# Designing a minibinder against PhnG

The binder covers a β-sheet on PhnG, a protein of the bacterial phosphonate C-P lyase system, and part of a neighbouring helix. This surface offers an exposed strand edge, hydrophobic patches and several arginines. All structures and binding outcomes here come from computation, not measurement.

Target sequence: MTTAGPEVGSGGGRSARLALLARAEPAELGAAWERLRPLPDYRLLRPGETGLVMVRGRAGATGRQFNLGEVTVSRASARLEDGRVGHGYLLGRRRRCAERIAVLDALLQADGPQRADLEELLATVRARLEGERTRTARRAAATRVEFFTMAREGGA

Starting 90-residue binder: DSPRRFRISPDDDEVIRELLALVREAGEIVLEYVFRDEDGNDTRVRVEIAADAGKDGELELKVTSSLSPSDAEFVEAEVLAMLAAFRSLL

This is the structural model for those sequences.
Amino acid sequence: MTTAGPEVGSGGGRSARLALLARAEPAELGAAWERLRPLPDYRLLRPGETGLVMVRGRAGATGRQFNLGEVTVSRASARLEDGRVGHGYLLGRRRRCAERIAVLDALLQADGPQRADLEELLATVRARLEGERTRTARRAAATRVEFFTMAREGGA
Amino acid sequence: DSPRRFRISPDDDEVIRELLALVREAGEIVLEYVFRDEDGNDTRVRVEIAADAGKDGELELKVTSSLSPSDAEFVEAEVLAMLAAFRSLL
């Protein structure tokens, strides 16, 4: 539990955790899943499903519309036996990963016996992404950088 | 489909910082998200994001959704999870 000054809003920390979980590799999620046993019972309120997502944005009331993409995503929702509800969303056809993320998201909403292993997973993902960012930055210095979202929908 | 409102703090969350930067440049942004499941059912979420008038560095989100009231507890979490997944596209 943090002892820092007032935290602004309760959603900011969860958003960061969800962003990390959405970028966890299946092997990382699987390994963490095994370490977390025994898990509390849970139900899938929304069993893992794959769907097509379209996202469009507009800046300002009269601003130019921009397309952010059409992508395949997987989503799931889970409820723990104590009532906590978690959600998983991630790119691709990864229904099982979405279900696991949903359970992990629910577990992370309170302290519990799984907290340390969950924080280790988040740290592992963060460290991998930091390493990838460093390697990408060095390659980008040798080649032109493209904005992924704009090039994928509007630029292409 | 009553609008729901909630606040998000930009703390160390890179997605929220990026959204706040866009909001500061444009005044507000509107995202429209549609999920089409395998049965052809659409879930529509319209997210209006603006800086919170009462607190610097916070975002007020107004969410309009086709979700039933019985699913309302998922709206905030689903929007956050969507933004997290969307962030990976940036």

The binder's second strand pairs with the target's strand edge, while its second helix lies across the sheet. Each variant is compared with the parent sequence, the best design up to that point.

## Glu32Asp + Ser88Pro

Computed binding goes up, and both swaps are kept. On the pairing strand, Asp32 retains the backbone hydrogen bond to target Arg56 but loses the salt bridge. Near the second helix's end, Pro88 rests against target Arg23, where serine had no stable partner. That packing may help, as may new contacts with target Ser15.

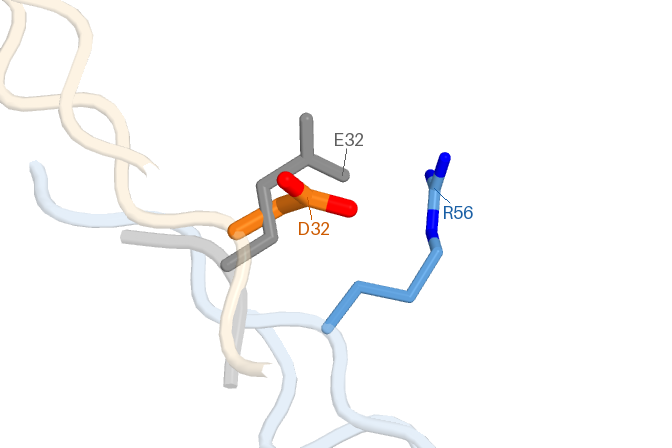
Glu32Asp beside target Arg56, with the old side chain gray, the new one orange and target residues blue. These views use one predicted model apiece and draw its polar contacts as dashes; a bond that most other predictions lack is treated as absent in the text.

## Phe35Tyr + Arg36Leu + Met82Gln

This variant is predicted to bind more weakly. In the parent sequence, Phe35 lies against target Gly51, Val53 and Val73, Arg36 pairs with the backbone of target Leu52, and Met82 meets target Tyr89. The variant cannot be placed reliably, so a penalty for making packing residues more polar is only an inference.

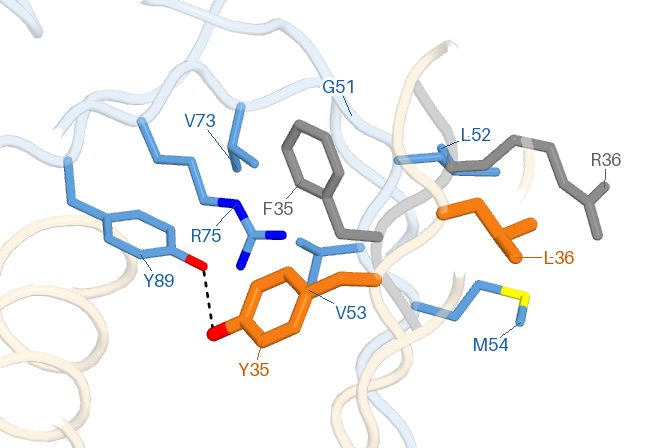
Phe35Tyr + Arg36Leu with target Gly51, Leu52, Val53 and Val73.

## Tyr33Glu + Asp37Lys

The pair brings a predicted gain and joins the parent sequence. On the pairing strand, Tyr33 touched target Val53 and Val55; Glu33 keeps the Val53 contact, forms a salt bridge with target Arg75 and hydrogen-bonds to target Tyr89. In the following loop, Lys37 turns a repulsion from target Glu49 into a salt bridge. Better charge matching is a plausible cause, though the binder also shifts along the strand edge.

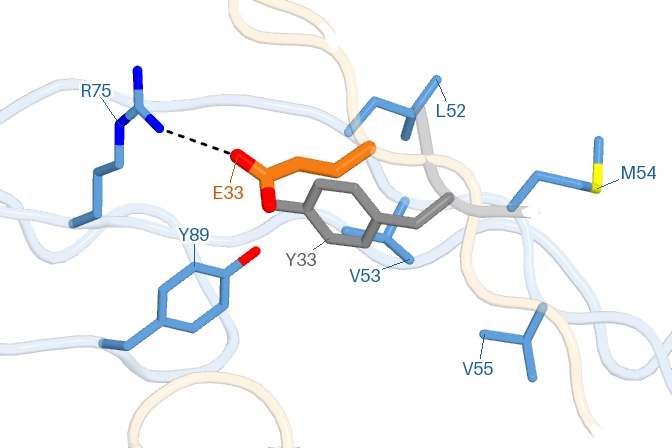
Tyr33Glu with target Val53, Val55, Arg75 and Tyr89.

## Asp13Leu + Phe35Glu

Computed binding drops sharply. Loop residue 13 loses its hydrogen bond to target Ser15. Phe35 covered target Glu49, Thr50, Gly51, Val73, Arg75 and Tyr89, whereas Glu35 only grazes Arg75. The binder moves and Lys37 loses its salt bridge, suggesting that a carboxylate suits this patch poorly.

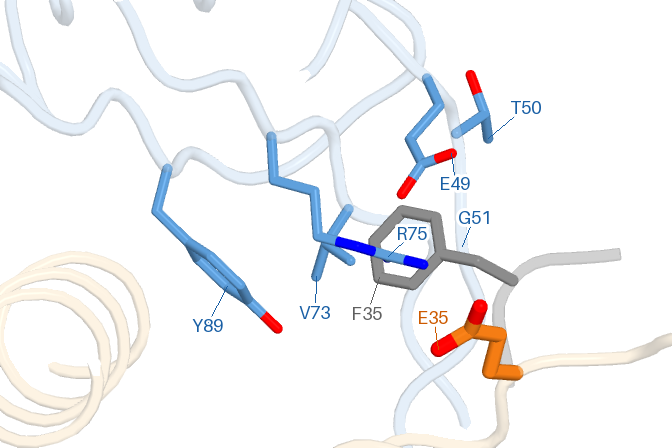
Phe35Glu with target Glu49, Thr50, Gly51 and Arg75.

## Gly27Glu + Ile29Glu + Phe35Gln

A large predicted loss follows. Gly27 and Ile29, around the start of the pairing strand, only brushed target Arg58 and Arg56, respectively. Removing the well-packed Phe35 is a likely cause, but the model gives no trustworthy arrangement to check.

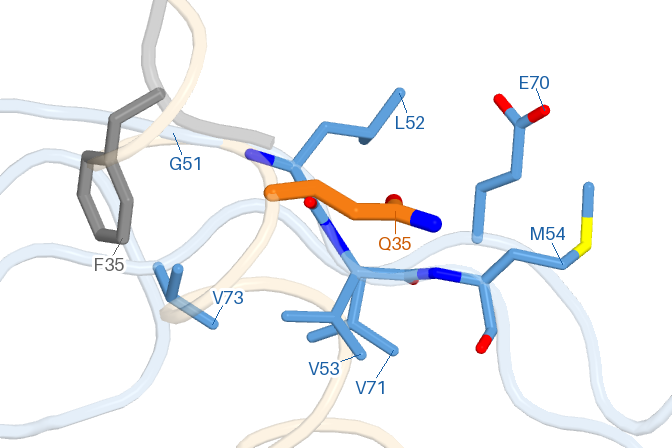
Phe35Gln, overlaid on the parent sequence's pose, with target Gly51, Val53 and Val73.

## Phe35Glu + Ala85Trp

Binding is predicted to be much weaker. Position 35 again loses its ring, while the second helix's Ala85, which sat against target Tyr89, becomes far bulkier. Crowding could add to the damage, although the variant's placement is too uncertain to tell.

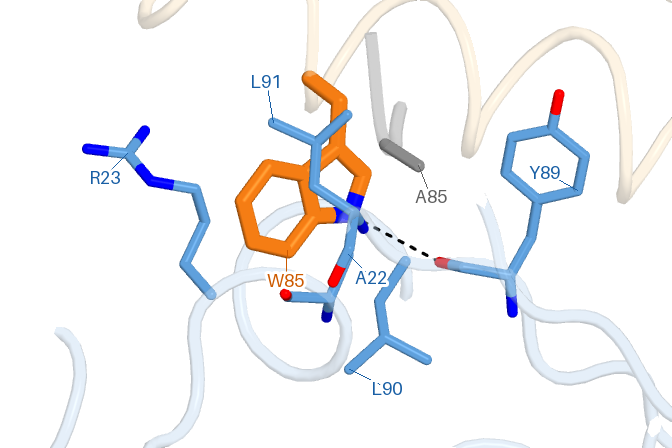
Ala85Trp with target Ala22, Arg23, Tyr89 and Leu91.

## Glu76Pro + Glu78Lys

Computed binding goes down. On the second helix, Glu78 formed salt bridges with target Arg46 and Arg75; Lys78 loses both and puts a positive charge beside Arg75, and the binder shifts. Position 76 makes no lasting contact either way, but a mid-helix proline may distort the backbone.

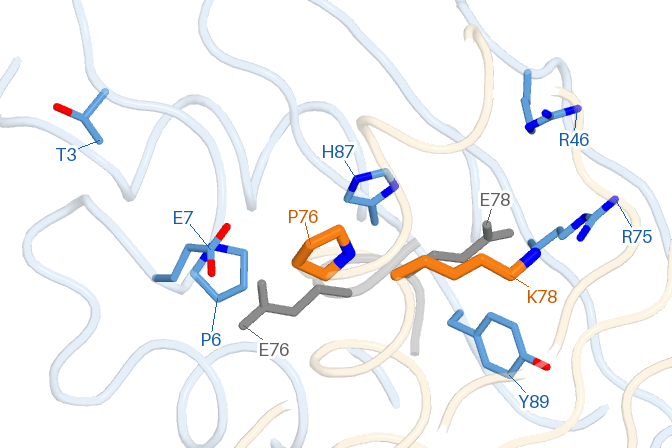
Glu76Pro + Glu78Lys with target Arg46, Arg75, His87 and Tyr89.

## Val30Thr + Phe35Met + Thr43Asp

The predicted gain is large, and all three swaps are carried forward. Thr30 keeps the backbone bond to target Arg56 and adds a hydrogen bond to target Gln65. On the third strand, Asp43 converts a hydrogen bond with target Arg75 into a salt bridge, despite lying near target Glu49. Met35 still covers target Glu49, Thr50, Gly51 and Arg75, suggesting that this position needs nonpolar packing more than a ring. No single swap can be given the credit.

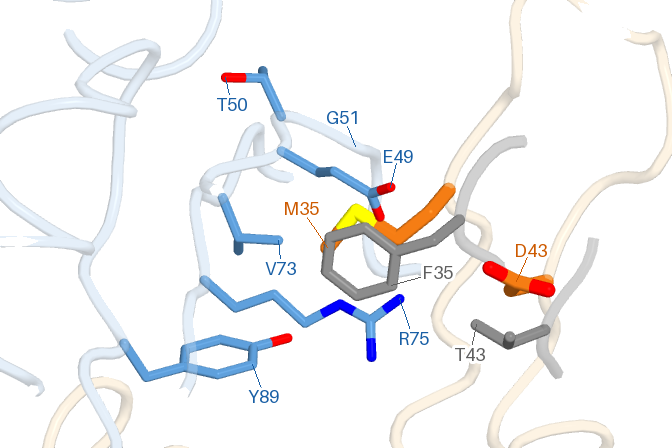
Phe35Met + Thr43Asp with target Glu49, Thr50, Gly51 and Arg75.

## Ile16Leu + Glu28Gln + Ala77Asp

The result is a predicted loss. In the loop before the pairing strand, Gln28 keeps the backbone bond to target Arg58 but gives up the salt bridge. Asp77 gains one with target Arg14, and Leu16 just reaches target Ser15. The lost charge pair may matter more than the new one.

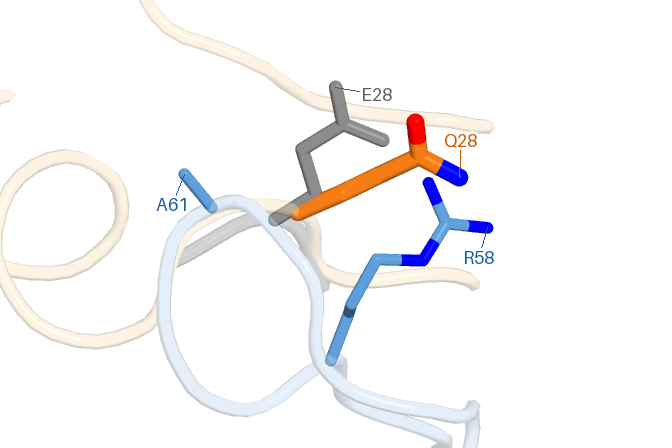
Glu28Gln with target Arg58 and Ala61.

## Ala26Arg + Leu67Asp

Computed binding is essentially unchanged, so the parent sequence stays. Position 26, on the first helix, skims target Arg58 with either side chain. Loop residue 67 trades packing against target Arg46 for a salt bridge to it, perhaps an even exchange.

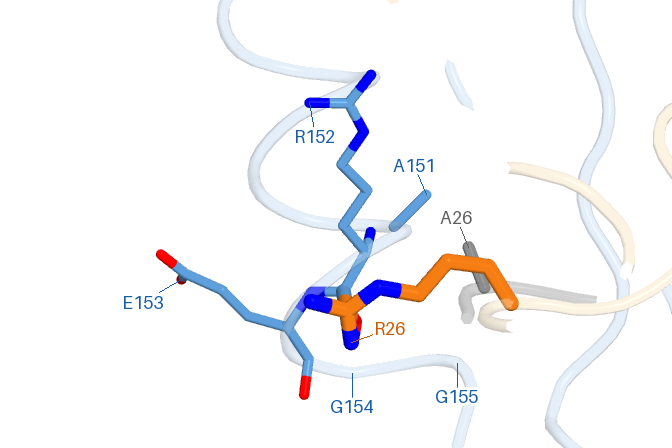
Ala26Arg with target residues Ala151 through Gly155.

## Met82Trp + Phe86Met

Predicted binding falls steeply. From the second helix, Phe86 spanned target Val53, Val55, Val71, Val73 and Leu91; Met86 reaches only Val71 and Leu91. Trp82 keeps the contact with target Tyr89 and adds Val53. Poorer coverage of this hydrophobic cluster is a likely explanation, though tryptophan's bulk may contribute.

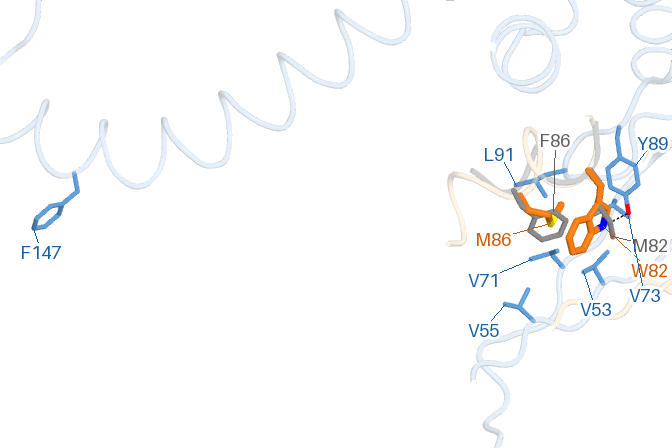
Met82Trp + Phe86Met with target Val53, Val55, Val71, Val73, Tyr89 and Leu91.

## Asp12Gly + Ala26Arg + Ala77Asp

Predicted binding holds about level, and the swaps are not kept. Position 12 has no steady partner before or after, and position 26 remains marginal. Asp77 again turns a glancing contact with target Arg14 into a salt bridge, possibly offset by Glu78 losing its bridge to target Arg75.

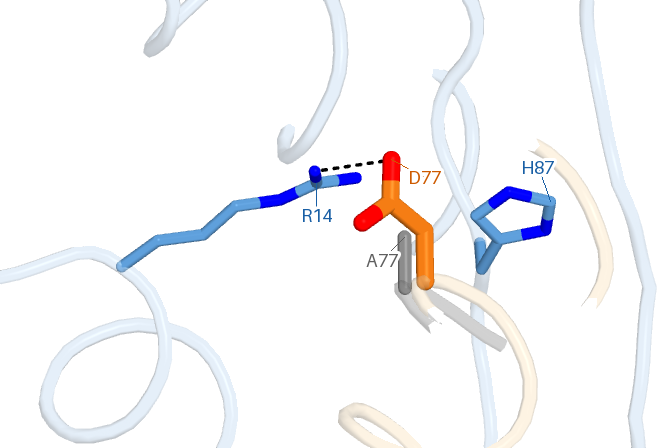
Ala77Asp with target Arg14 and His87.

## Phe74Tyr + Glu78Leu

These second-helix swaps give a large predicted loss. Tyr74 adds hydrogen bonds to target Arg46 and Ser77 but loses phenylalanine's contact with target Val85. Leu78 lies against target Arg75 and Tyr89, without either of glutamate's salt bridges. As with Lys78, the missing negative charge may be responsible.

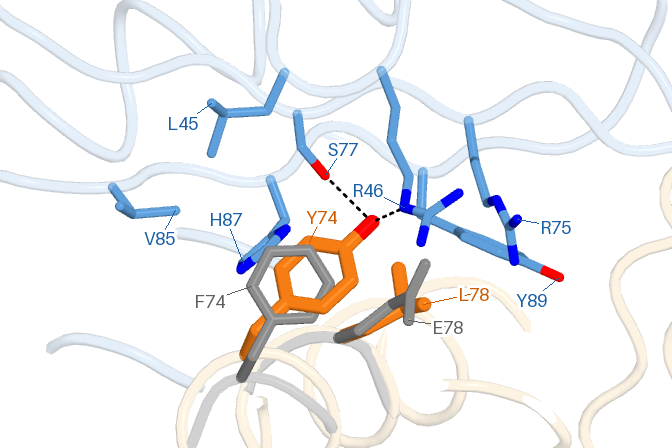
Phe74Tyr + Glu78Leu with target Arg46, Arg75, Ser77, Val85 and Tyr89.

## Ser2Ala + Asp32Asn + Val34Ser

Computed binding goes down a long way. Position 2 stays clear of the target, and positions 32 and 34 keep their backbone bonds to target Met54 and Leu52. Asn32 loses the salt bridge that Asp32 by now makes with target Arg56. The contacts may not explain so large a drop; serine also favors a strand less than valine does.

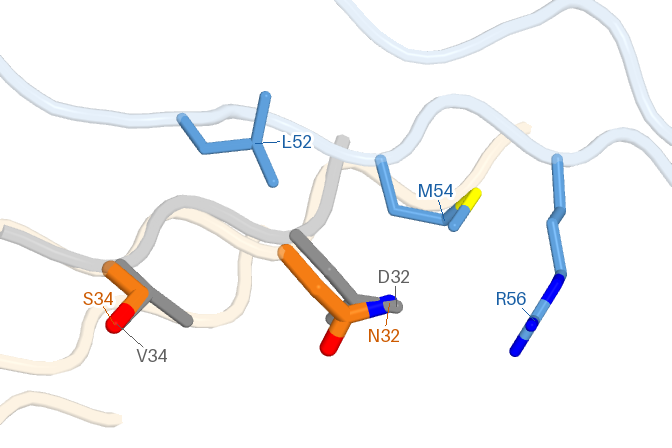
Asp32Asn + Val34Ser with target Leu52, Met54 and Arg56.

## Asp13Leu + Leu31Ile + Leu89Ile

This variant is predicted to bind far more weakly. Leu13 again forfeits the hydrogen bond to target Ser15. On the pairing strand, Leu31 nestled against target Val53 and Val55, which the β-branched Ile31 scarcely reaches. Position 89 stays peripheral, making the other two swaps likelier causes.

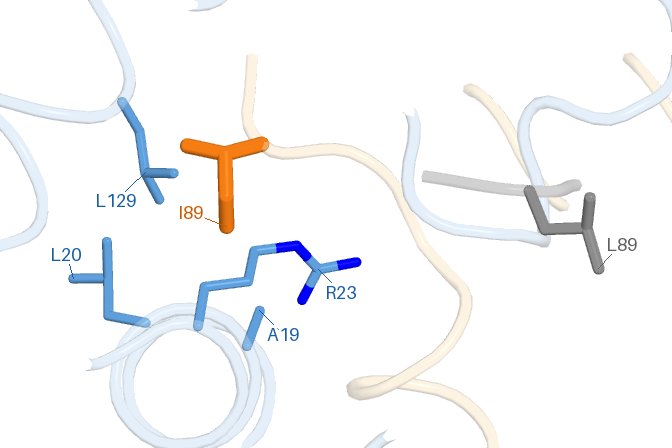
Leu89Ile, with the old binder overlaid on the new pose, near target Ala19, Leu20 and Arg23.

## The best design and what PhnG wants

The best design combines Val30Thr + Glu32Asp + Tyr33Glu + Phe35Met + Asp37Lys + Thr43Asp + Ser88Pro. It is predicted to bind far more tightly than the start, with a confidently modelled interface.

Final sequence: DSPRRFRISPDDDEVIRELLALVREAGEITLDEVMRKEDGNDDRVRVEIAADAGKDGELELKVTSSLSPSDAEFVEAEVLAMLAAFRPLL

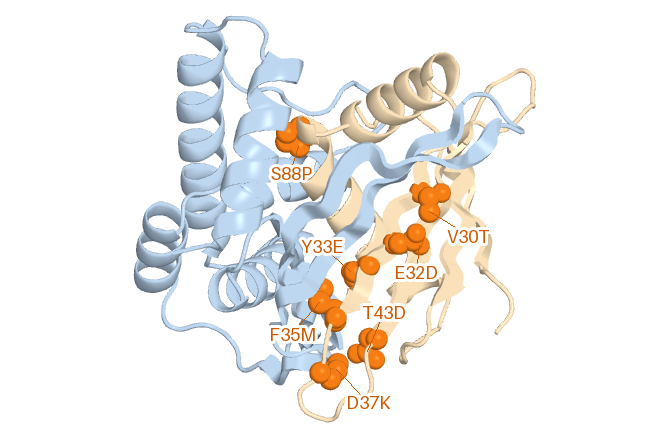
The final complex, with the target pale blue, the binder pale orange and side chains changed from the start as orange spheres.

The predictions favor a binder strand paired with the target's edge from Leu52 to Arg58, backed by nonpolar packing: Leu31 and Phe86 on the target's valine cluster, methionine or phenylalanine at 35, and Phe74, Met82 and a small Ala85 against the sheet.

Around that core, they favor acidic binder residues at 28, 32, 33, 43 and 78, facing target Arg58, Arg56, Arg75 and Arg46. Binder Lys37 complements target Glu49, while binder Asp13 and Thr30 hydrogen-bond to target Ser15 and Gln65.

Because swaps came in groups, these preferences are inferences. The predictions argue against polar residues at binder position 35, removing the acids at 28, 32 or 78, reshaping the side chains at 31 or 86, and putting proline in the middle of the second helix.